# Editing a minibinder against a WXG100 protein

The target is a WXG100 family type VII secretion target from Scopulibacillus.

Target sequence: MGNPIDWLEKKAKQAKYNLEAGIIDGFTDNVRQALESFRQAANQYEQSVNTYSSDWEGEKKQQFLSHQQELNAAKFAGQNVAEELIQELRRKAAEYRQKASHVD

Starting binder sequence: DDDDEEEDREIEAALAADPELAELAEALSAQLAEEFEELGLSASQQETARVLFFLLFFKFNKYRKKIKPGQKKTLRRIALRNLRRHLRRQREQ

Computed backbone of the complex, before any changes:
Amino acid sequence: MGNPIDWLEKKAKQAKYNLEAGIIDGFTDNVRQALESFRQAANQYEQSVNTYSSDWEGEKKQQFLSHQQELNAAKFAGQNVAEELIQELRRKAAEYRQKASHVD
Amino acid sequence: DDDDEEEDREIEAALAADPELAELAEALSAQLAEEFEELGLSASQQETARVLFFLLFFKFNKYRKKIKPGQKKTLRRIALRNLRRHLRRQREQ
Repeated sequence: MGNPIDWLEKKAKQAKYNLEAGIIDGFTDNVRQALESFRQAANQYEQSVNTYSSDWEGEKKQQFLSHQQELNAAKFAGQNVAEELIQELRRKAAEYRQKASHVD
Repeated sequence: DDDDEEEDREIEAALAADPELAELAEALSAQLAEEFEELGLSASQQETARVLFFLLFFKFNKYRKKIKPGQKKTLRRIALRNLRRHLRRQREQ
């Protein structure tokens, strides 16, 4: 039958790892929501800037076009941050579930 | 018993090999600690996710041209380590 205290400790450790994985999955969903909110905010900001600057000419227009390139790069980087975050979170959740399945 | 011992070893090895990365990592950790303290232990996971995303996007985006791919990966791992520690503290409340 084994020691009842040891059995309870193993079950507690399994529950701990599965709880950690579940919390991470919940947070992963929140990151996906943050990514969608970021995409919406970036699009709204881009529309506002384009409307405000539509009549700009000469040097101001060139400064704006250079600024626009930086904004596009930042937008792309932000999407990559969220995607890499999601990948790392899913990898970690899988790691915890693997630990739960191998508790001695 | 730290369940993330391998992760910690890999992070510390990367920091020991790259002093510039170590400075960025310290700055990120300090900002995360400050922002998570401002949120408090009752903050929702959604609020915490927005803070983490904001810090990773806005605070370090200005250095994006200078941050190498391996440095970016290590900074993300540190941010996630801080996040996991924050979430554990929330559960223990």

All structures and binding outcomes here are computational predictions, and none has been measured.

## Step 1: Q to E at position 31, Q to E at position 46, R to K at position 50

How do these edits to the binder's second and third helices affect the starting design?

Result: The modelled interaction gets much stronger, and this becomes the working design. Binder K50 packs against target A34, which R50 only grazed, while binder Q45 and F53 gain contacts with target F27 and L35. However, position 46 loses its hydrogen bond to target Q33, binder L52 leaves target L85, and position 31 stays off the interface. Better packing may contribute, but no single edit can be credited.

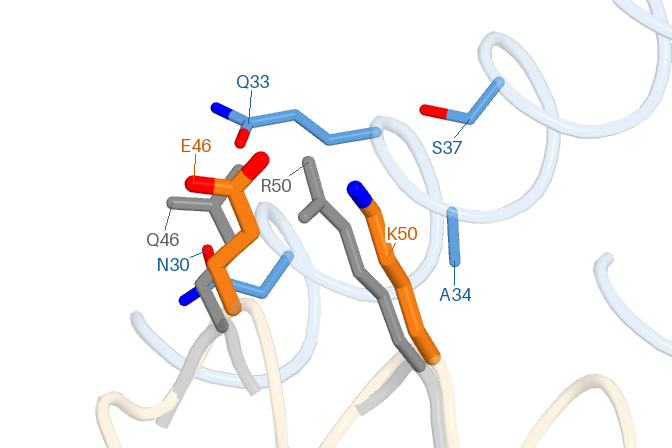
Q to E at position 46 and R to K at position 50 beside target N30, Q33 and A34, with old side chains gray, new ones orange and target residues blue. Dashes in these pictures mark polar contacts in a single prediction; the text follows the consensus of the predictions, so the two can differ.

## Step 2: E to D at position 46, K to M at position 50, F to H at position 53

What follows from these edits along binder helix 3?

Result: They are expected to reduce affinity sharply, so the working design stays. No reliable pose emerges. Binder F53 had sat among target A34, L35, F38, G78, V81 and A82, a nonpolar patch that probably suits the more polar histidine poorly, though the other edits may contribute.

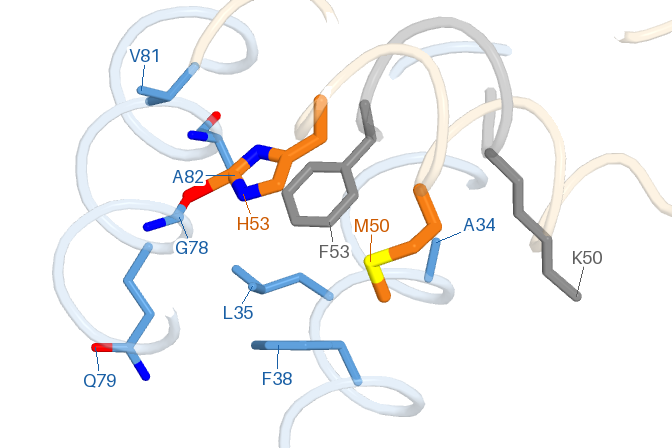
F to H at position 53 and K to M at position 50, with target A34, L35, F38 and V81.

## Step 3: D to N at position 4, L to Y at position 83, R to F at position 91

How does the binder fare with an amide near its N-terminus and new rings in helix 4?

Result: The calculation strongly disfavors this variant, which is set aside. Its placement is uncertain. Neutral replacements cannot keep the salt bridges from binder D4 to target K92 and binder R91 to target E20. Tyrosine may also be too bulky where binder L83 met target F27.

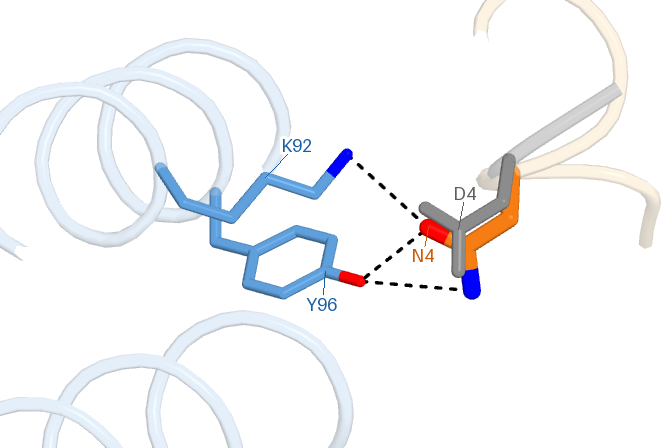
D to N at position 4, with target K92 and Y96.

## Step 4: D to H at position 1, F to M at position 54

What happens when the binder's first residue and a helix 3 ring are replaced?

Result: Predicted affinity is essentially unchanged, and the working design is retained. Binder H1 lacks the salt bridge that D1 made with target K16, while M54 packs on target F38 as F54 did. The terminal bridge seems dispensable, and a flexible hydrophobic chain can apparently stand in for this ring.

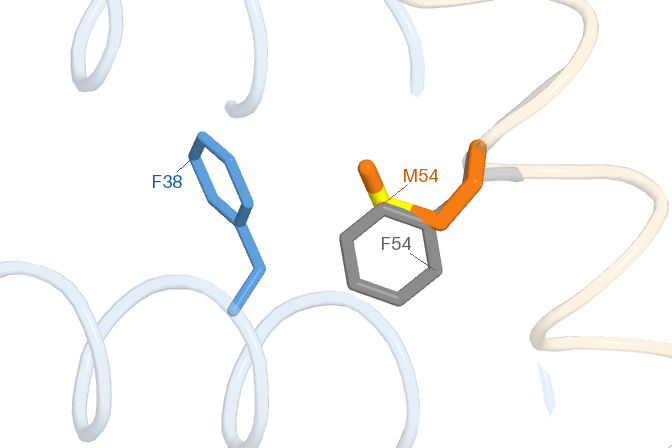
F to M at position 54, with target F38.

## Step 5: R to G at position 77, R to N at position 88, R to Q at position 91

What is the effect of replacing these arginines in binder helix 4?

Result: The edits are predicted to destabilize the complex greatly and are dropped. Binder positions 88 and 91 both lose their salt bridges to target E20. Position 88 also loses its hydrogen bond to target Y96, and Q91 only brushes target I23. Removing binder R77 ends a like-charge approach to target R91, but any relief appears outweighed, and glycine may loosen the helix.

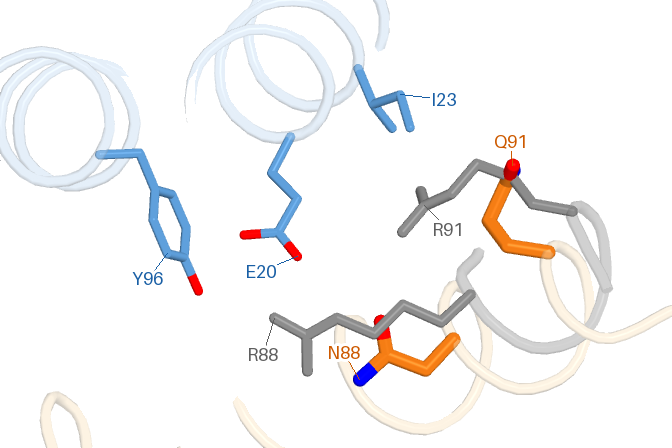
R to Q at position 91 and R to N at position 88, with target E20, I23 and Y96.

## Step 6: E to Q at position 7, R to Y at position 91

How does the binder respond to neutral side chains here in helices 1 and 4?

Result: It is expected to be a much weaker binder, so neither edit is kept. Binder Y91 packs on target L19 and I23 but cannot form the salt bridge to target E20. Binder Q7 escapes the like charges of target E88 and E95 but gives up its bridge to target K92. The charge pairs seem worth more than the added packing.

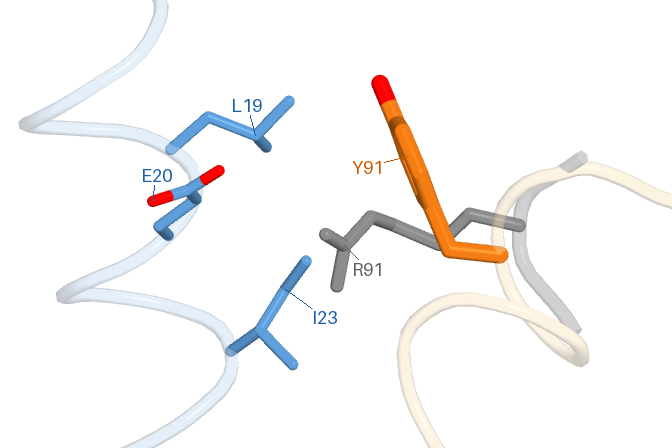
R to Y at position 91, with target L19, E20 and I23.

## Step 7: L to Y at position 56, F to L at position 57, L to T at position 87

What comes of reshaping these hydrophobic binder positions?

Result: The modelled interaction gets weaker, leaving the working design in place. Binder Y56 adds target V81 to its contact with L85, L57 trades target A74 for V81, and T87 packs on target F27. Meanwhile, binder A49 loses target F27 and V31, and binder K50 loses target A34. The new shapes may shift how helix 3 sits.

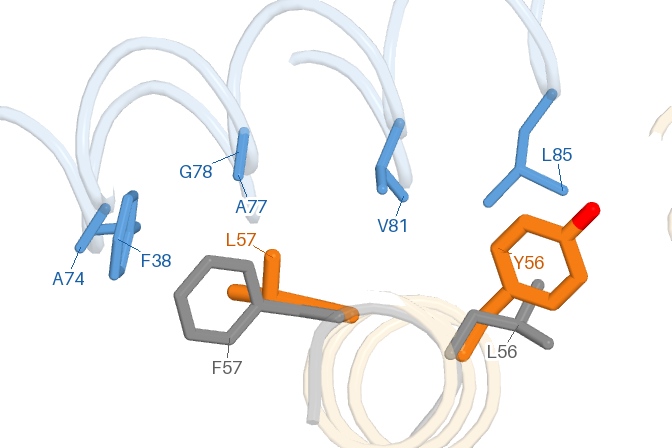
F to L at position 57 and L to Y at position 56, with target F38, A74, V81 and L85.

## Step 8: L to Y at position 80, L to Q at position 83

How do these replacements for leucines in binder helix 4 perform?

Result: Affinity is expected to fall steeply, and the pair is discarded. The model cannot settle on a pose. Binder L80 had packed against target L85, E88 and L89, and binder L83 against target F27. Tyrosine may crowd the first site, while polar glutamine is probably a poor partner for the ring at the second.

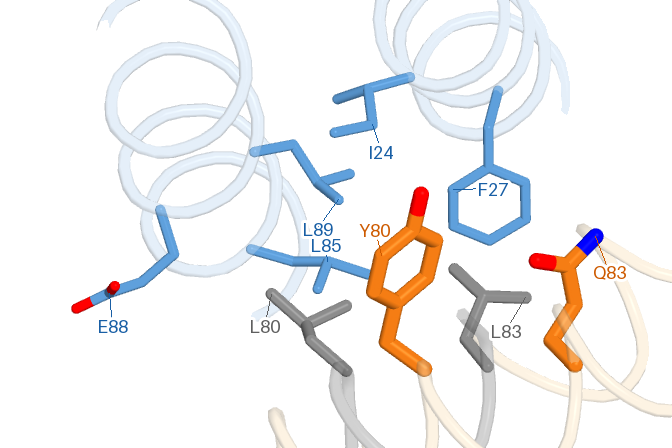
L to Y at position 80 and L to Q at position 83, with target F27, L85, E88 and L89.

## Step 9: E to Y at position 7, K to Q at position 50

What do a ring in binder helix 1 and an amide in helix 3 do?

Result: This pair is disfavored by the calculation and is not adopted. Binder Y7 hydrogen-bonds to target E88 and packs on target K92, but loses the salt bridge to that lysine. Binder Q50 keeps only a glancing contact with target A34. Elsewhere, binder R77 gains a bridge to target E88 while binder K72 loses one to target E84. The gains apparently fall short of the losses.

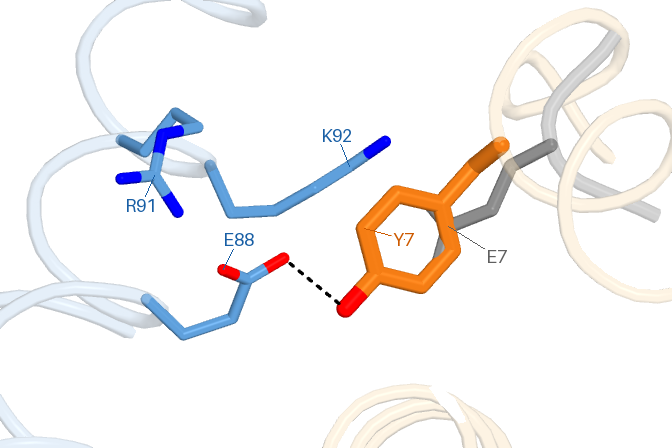
E to Y at position 7, with target E88, R91 and K92.

## Step 10: K to Q at position 72, R to H at position 84

What happens when these basic residues in binder helix 4 are exchanged?

Result: The complex is predicted to be less stable, so the working design stands. Binder Q72 loses the salt bridge to target E84. Binder H84 hydrogen-bonds to target E20 and still touches target Y96, but no longer packs on target K92. That packing may have been useful despite the like charges, though the lost bridge could also explain the decline.

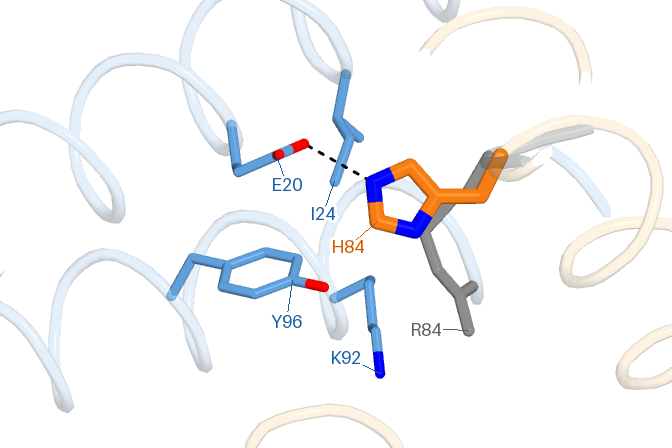
R to H at position 84, with target E20, K92 and Y96.

## Step 11: E to Y at position 46, L to F at position 52, R to S at position 76

How does the binder fare with added rings in helix 3 and serine in helix 4?

Result: A far weaker binder is expected, and these edits are left behind. No dependable arrangement is found. Binder R76 had both packed against target E84 and formed a salt bridge with it, which short, neutral serine cannot reproduce. Phenylalanine may also crowd target F27, where binder L52 rested.

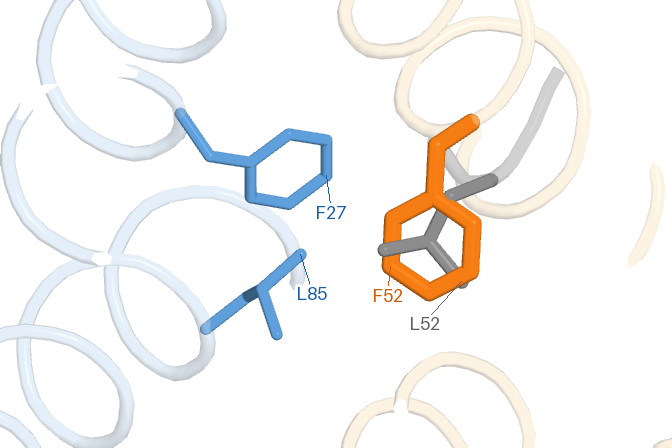
L to F at position 52, with target F27 and L85.

## Step 12: K to E at position 50, R to Q at position 77, L to Y at position 83

What follows from making the binder more negative and enlarging position 83?

Result: The calculation heavily disfavors the combination, so nothing carries forward. The binding mode is unresolved. Binder K50 had packed on target A34, and shorter, acidic glutamate may not match that contact. Tyrosine at binder position 83 recurs from step 3, hinting at a poor fit beside target F27 without isolating it.

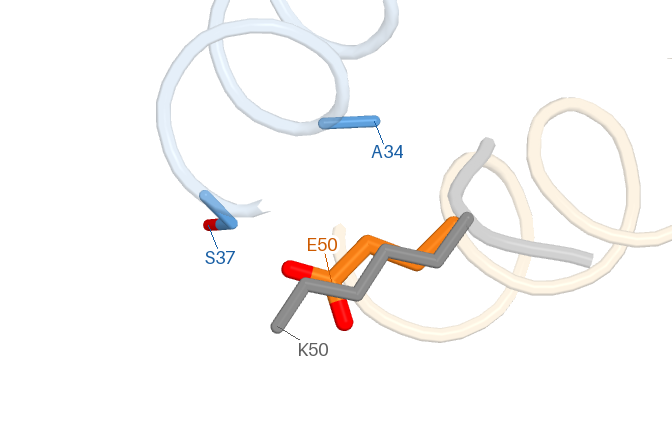
K to E at position 50, with target A34 and S37.

## Step 13: E to Y at position 7, F to H at position 54, R to L at position 91

How do these edits across binder helices 1, 3 and 4 combine?

Result: They are predicted to destabilize the complex severely and are not retained. The binder cannot be placed with confidence. The edits remove the charges that paired with target K92 and E20, and put a polar ring where binder F54 met target F38. Any of these could contribute.

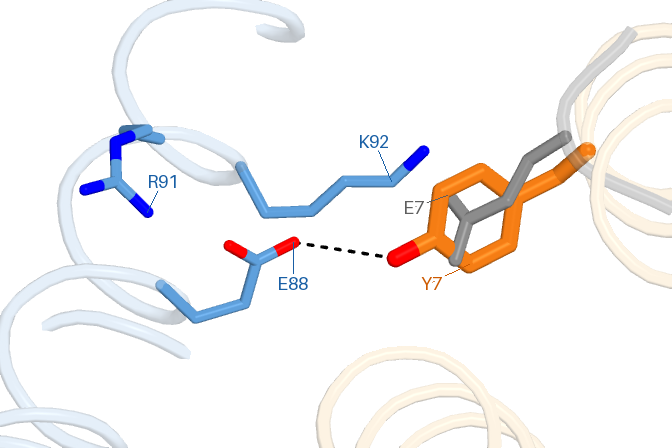
E to Y at position 7, with target E88, R91 and K92.

## Step 14: D to F at position 4, L to D at position 52

What happens when an acidic binder position turns hydrophobic and a hydrophobic one turns acidic?

Result: A large reduction in affinity is expected, and the working design is unchanged. No trustworthy pose results. Phenylalanine cannot make binder D4's salt bridge to target K92 or its hydrogen bond to target Y96. Aspartate at binder position 52 would put a charge against target F27, probably at the cost of shedding water.

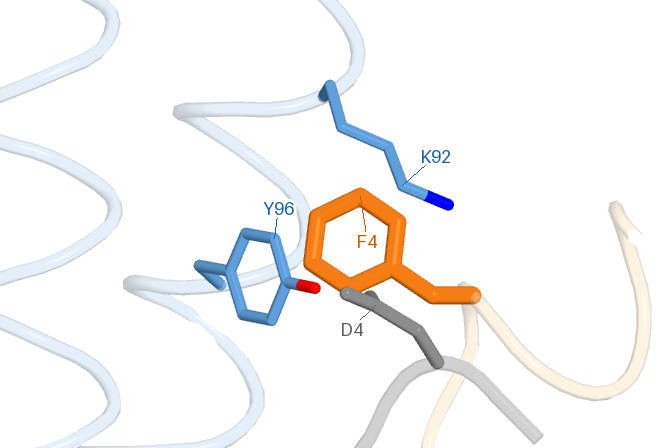
D to F at position 4, with target K92 and Y96.

## Step 15: F to Y at position 53, F to W at position 60, R to T at position 84

What do larger rings in binder helix 3 and a shorter side chain in helix 4 do?

Result: The modelled interaction becomes much weaker, so the variant is dropped. Binder Y53 keeps only target A82 from the broad patch that F53 occupied, suggesting that its hydroxyl fits poorly. Binder W60 packs on target V81, but T84 loses target K92 and Y96, and binder K50 leaves target A34.

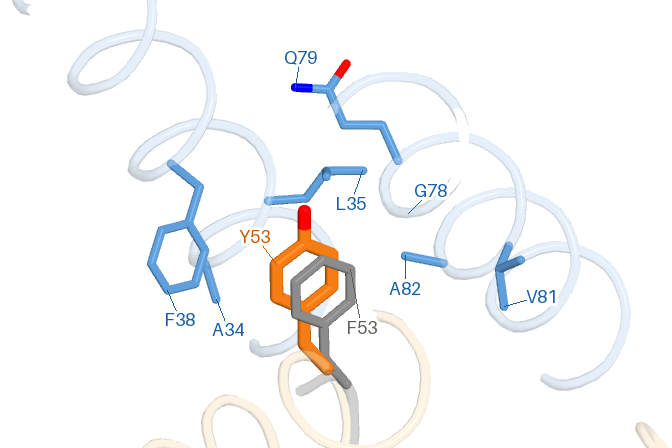
F to Y at position 53, with target L35, F38, V81 and A82.

## Step 16: S to G at position 42, T to V at position 48

How does the binder respond to removing hydroxyls from a loop and from helix 3?

Result: The edits are expected to enhance affinity, and both enter the working design. Binder V48 packs on target F27 as T48 did, but with a methyl replacing the hydroxyl, which plausibly suits the ring better. Position 42 makes no lasting target contact either way, though glycine might ease the turn. Binder L52 regains target L85, while binder D1, Q45 and A49 lose target K16, F27 and V31, respectively.

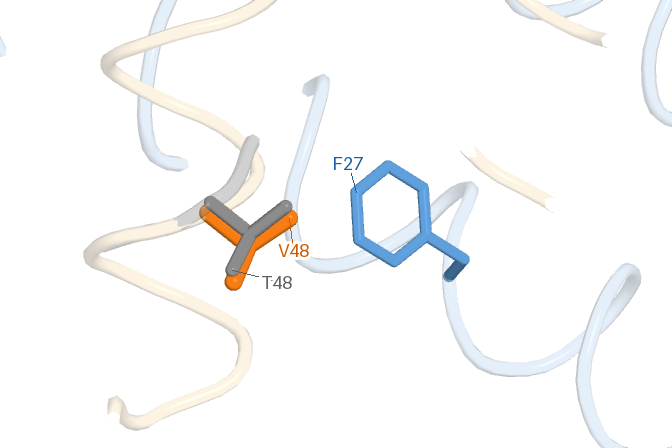
T to V at position 48, with target F27.

## Step 17: F to Y at position 54, K to R at position 72

What do these conservative edits do to the updated binder?

Result: They are strongly disfavored by the calculation and are not kept. Binder R72 forms a salt bridge with target E84, which K72 no longer steadily touches in the working design. Binder Y54, however, only skims target F38, where F54 packed. Losing that hydrophobic contact is the likelier cause.

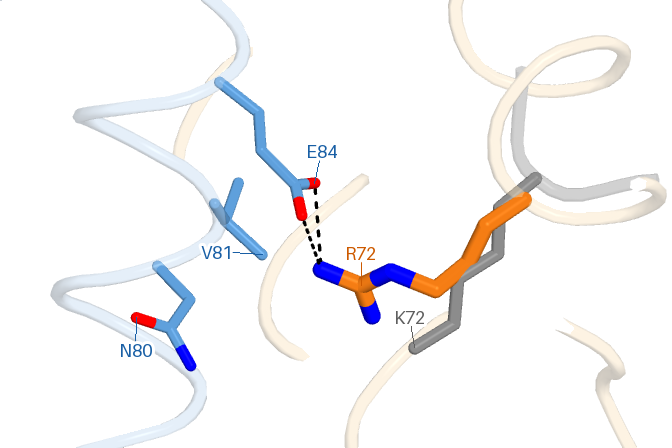
K to R at position 72, with target N80, V81 and E84.

## Step 18: I to L at position 11, L to A at position 15, F to Y at position 54

How does tyrosine at binder position 54 fare alongside edits in helix 1?

Result: This is expected to be a far weaker binder, and the working design remains. Its pose is undetermined. Binder I11 and L15 had no stable target contacts, so any effect there may act through the fold. Tyrosine again replaces binder F54, a partner of target F38, consistent with step 17.

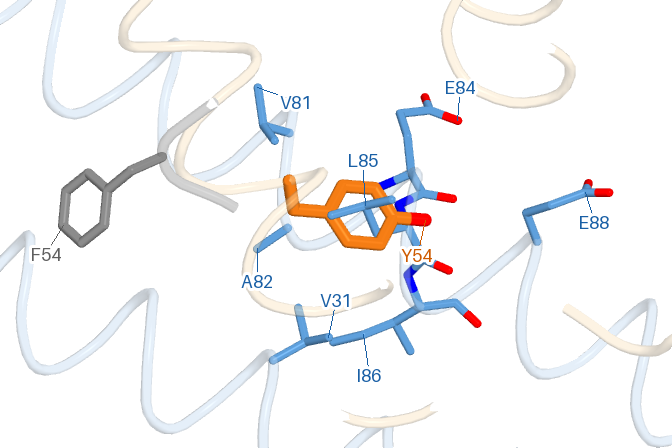
F to Y at position 54, overlaid on the working design's pose, with target V81, E84 and L85.

## The final design

The best design combines the edits of steps 1 and 16. It has a confidently modelled interface and is expected to be a much stronger binder than the starting design.

Final binder sequence: DDDDEEEDREIEAALAADPELAELAEALSAELAEEFEELGLGASQEEVAKVLFFLLFFKFNKYRKKIKPGQKKTLRRIALRNLRRHLRRQREQ

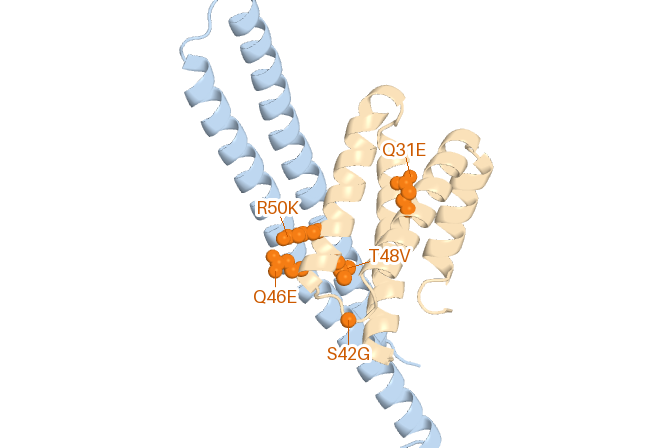
The final complex, with the target pale blue, the binder pale orange and side chains that differ from the start as orange spheres.

## What this target wants

The predictions favor a hydrophobic center. Binder F53 and F57 cover the patch around target F38 and G78, joined at F38 by F54, where methionine also seems tolerated. Binder V48, A49, L83 and L87 surround target F27, while L52, L56 and L80 meet target L85. Binder K50 rests on target A34.

Around that center, the calculations favor complementary charges: binder D3 with target K16, D4 and E7 with target K92, R76 with target E84, and R88 and R91 with target E20. Binder R84 adds packing against target K92 and Y96.

Because edits came in groups, individual preferences remain inferences. The predictions argue against neutralizing these charge pairs, putting histidine or tyrosine at binder positions 53 or 54, and replacing the interface leucines with bulky rings or polar side chains.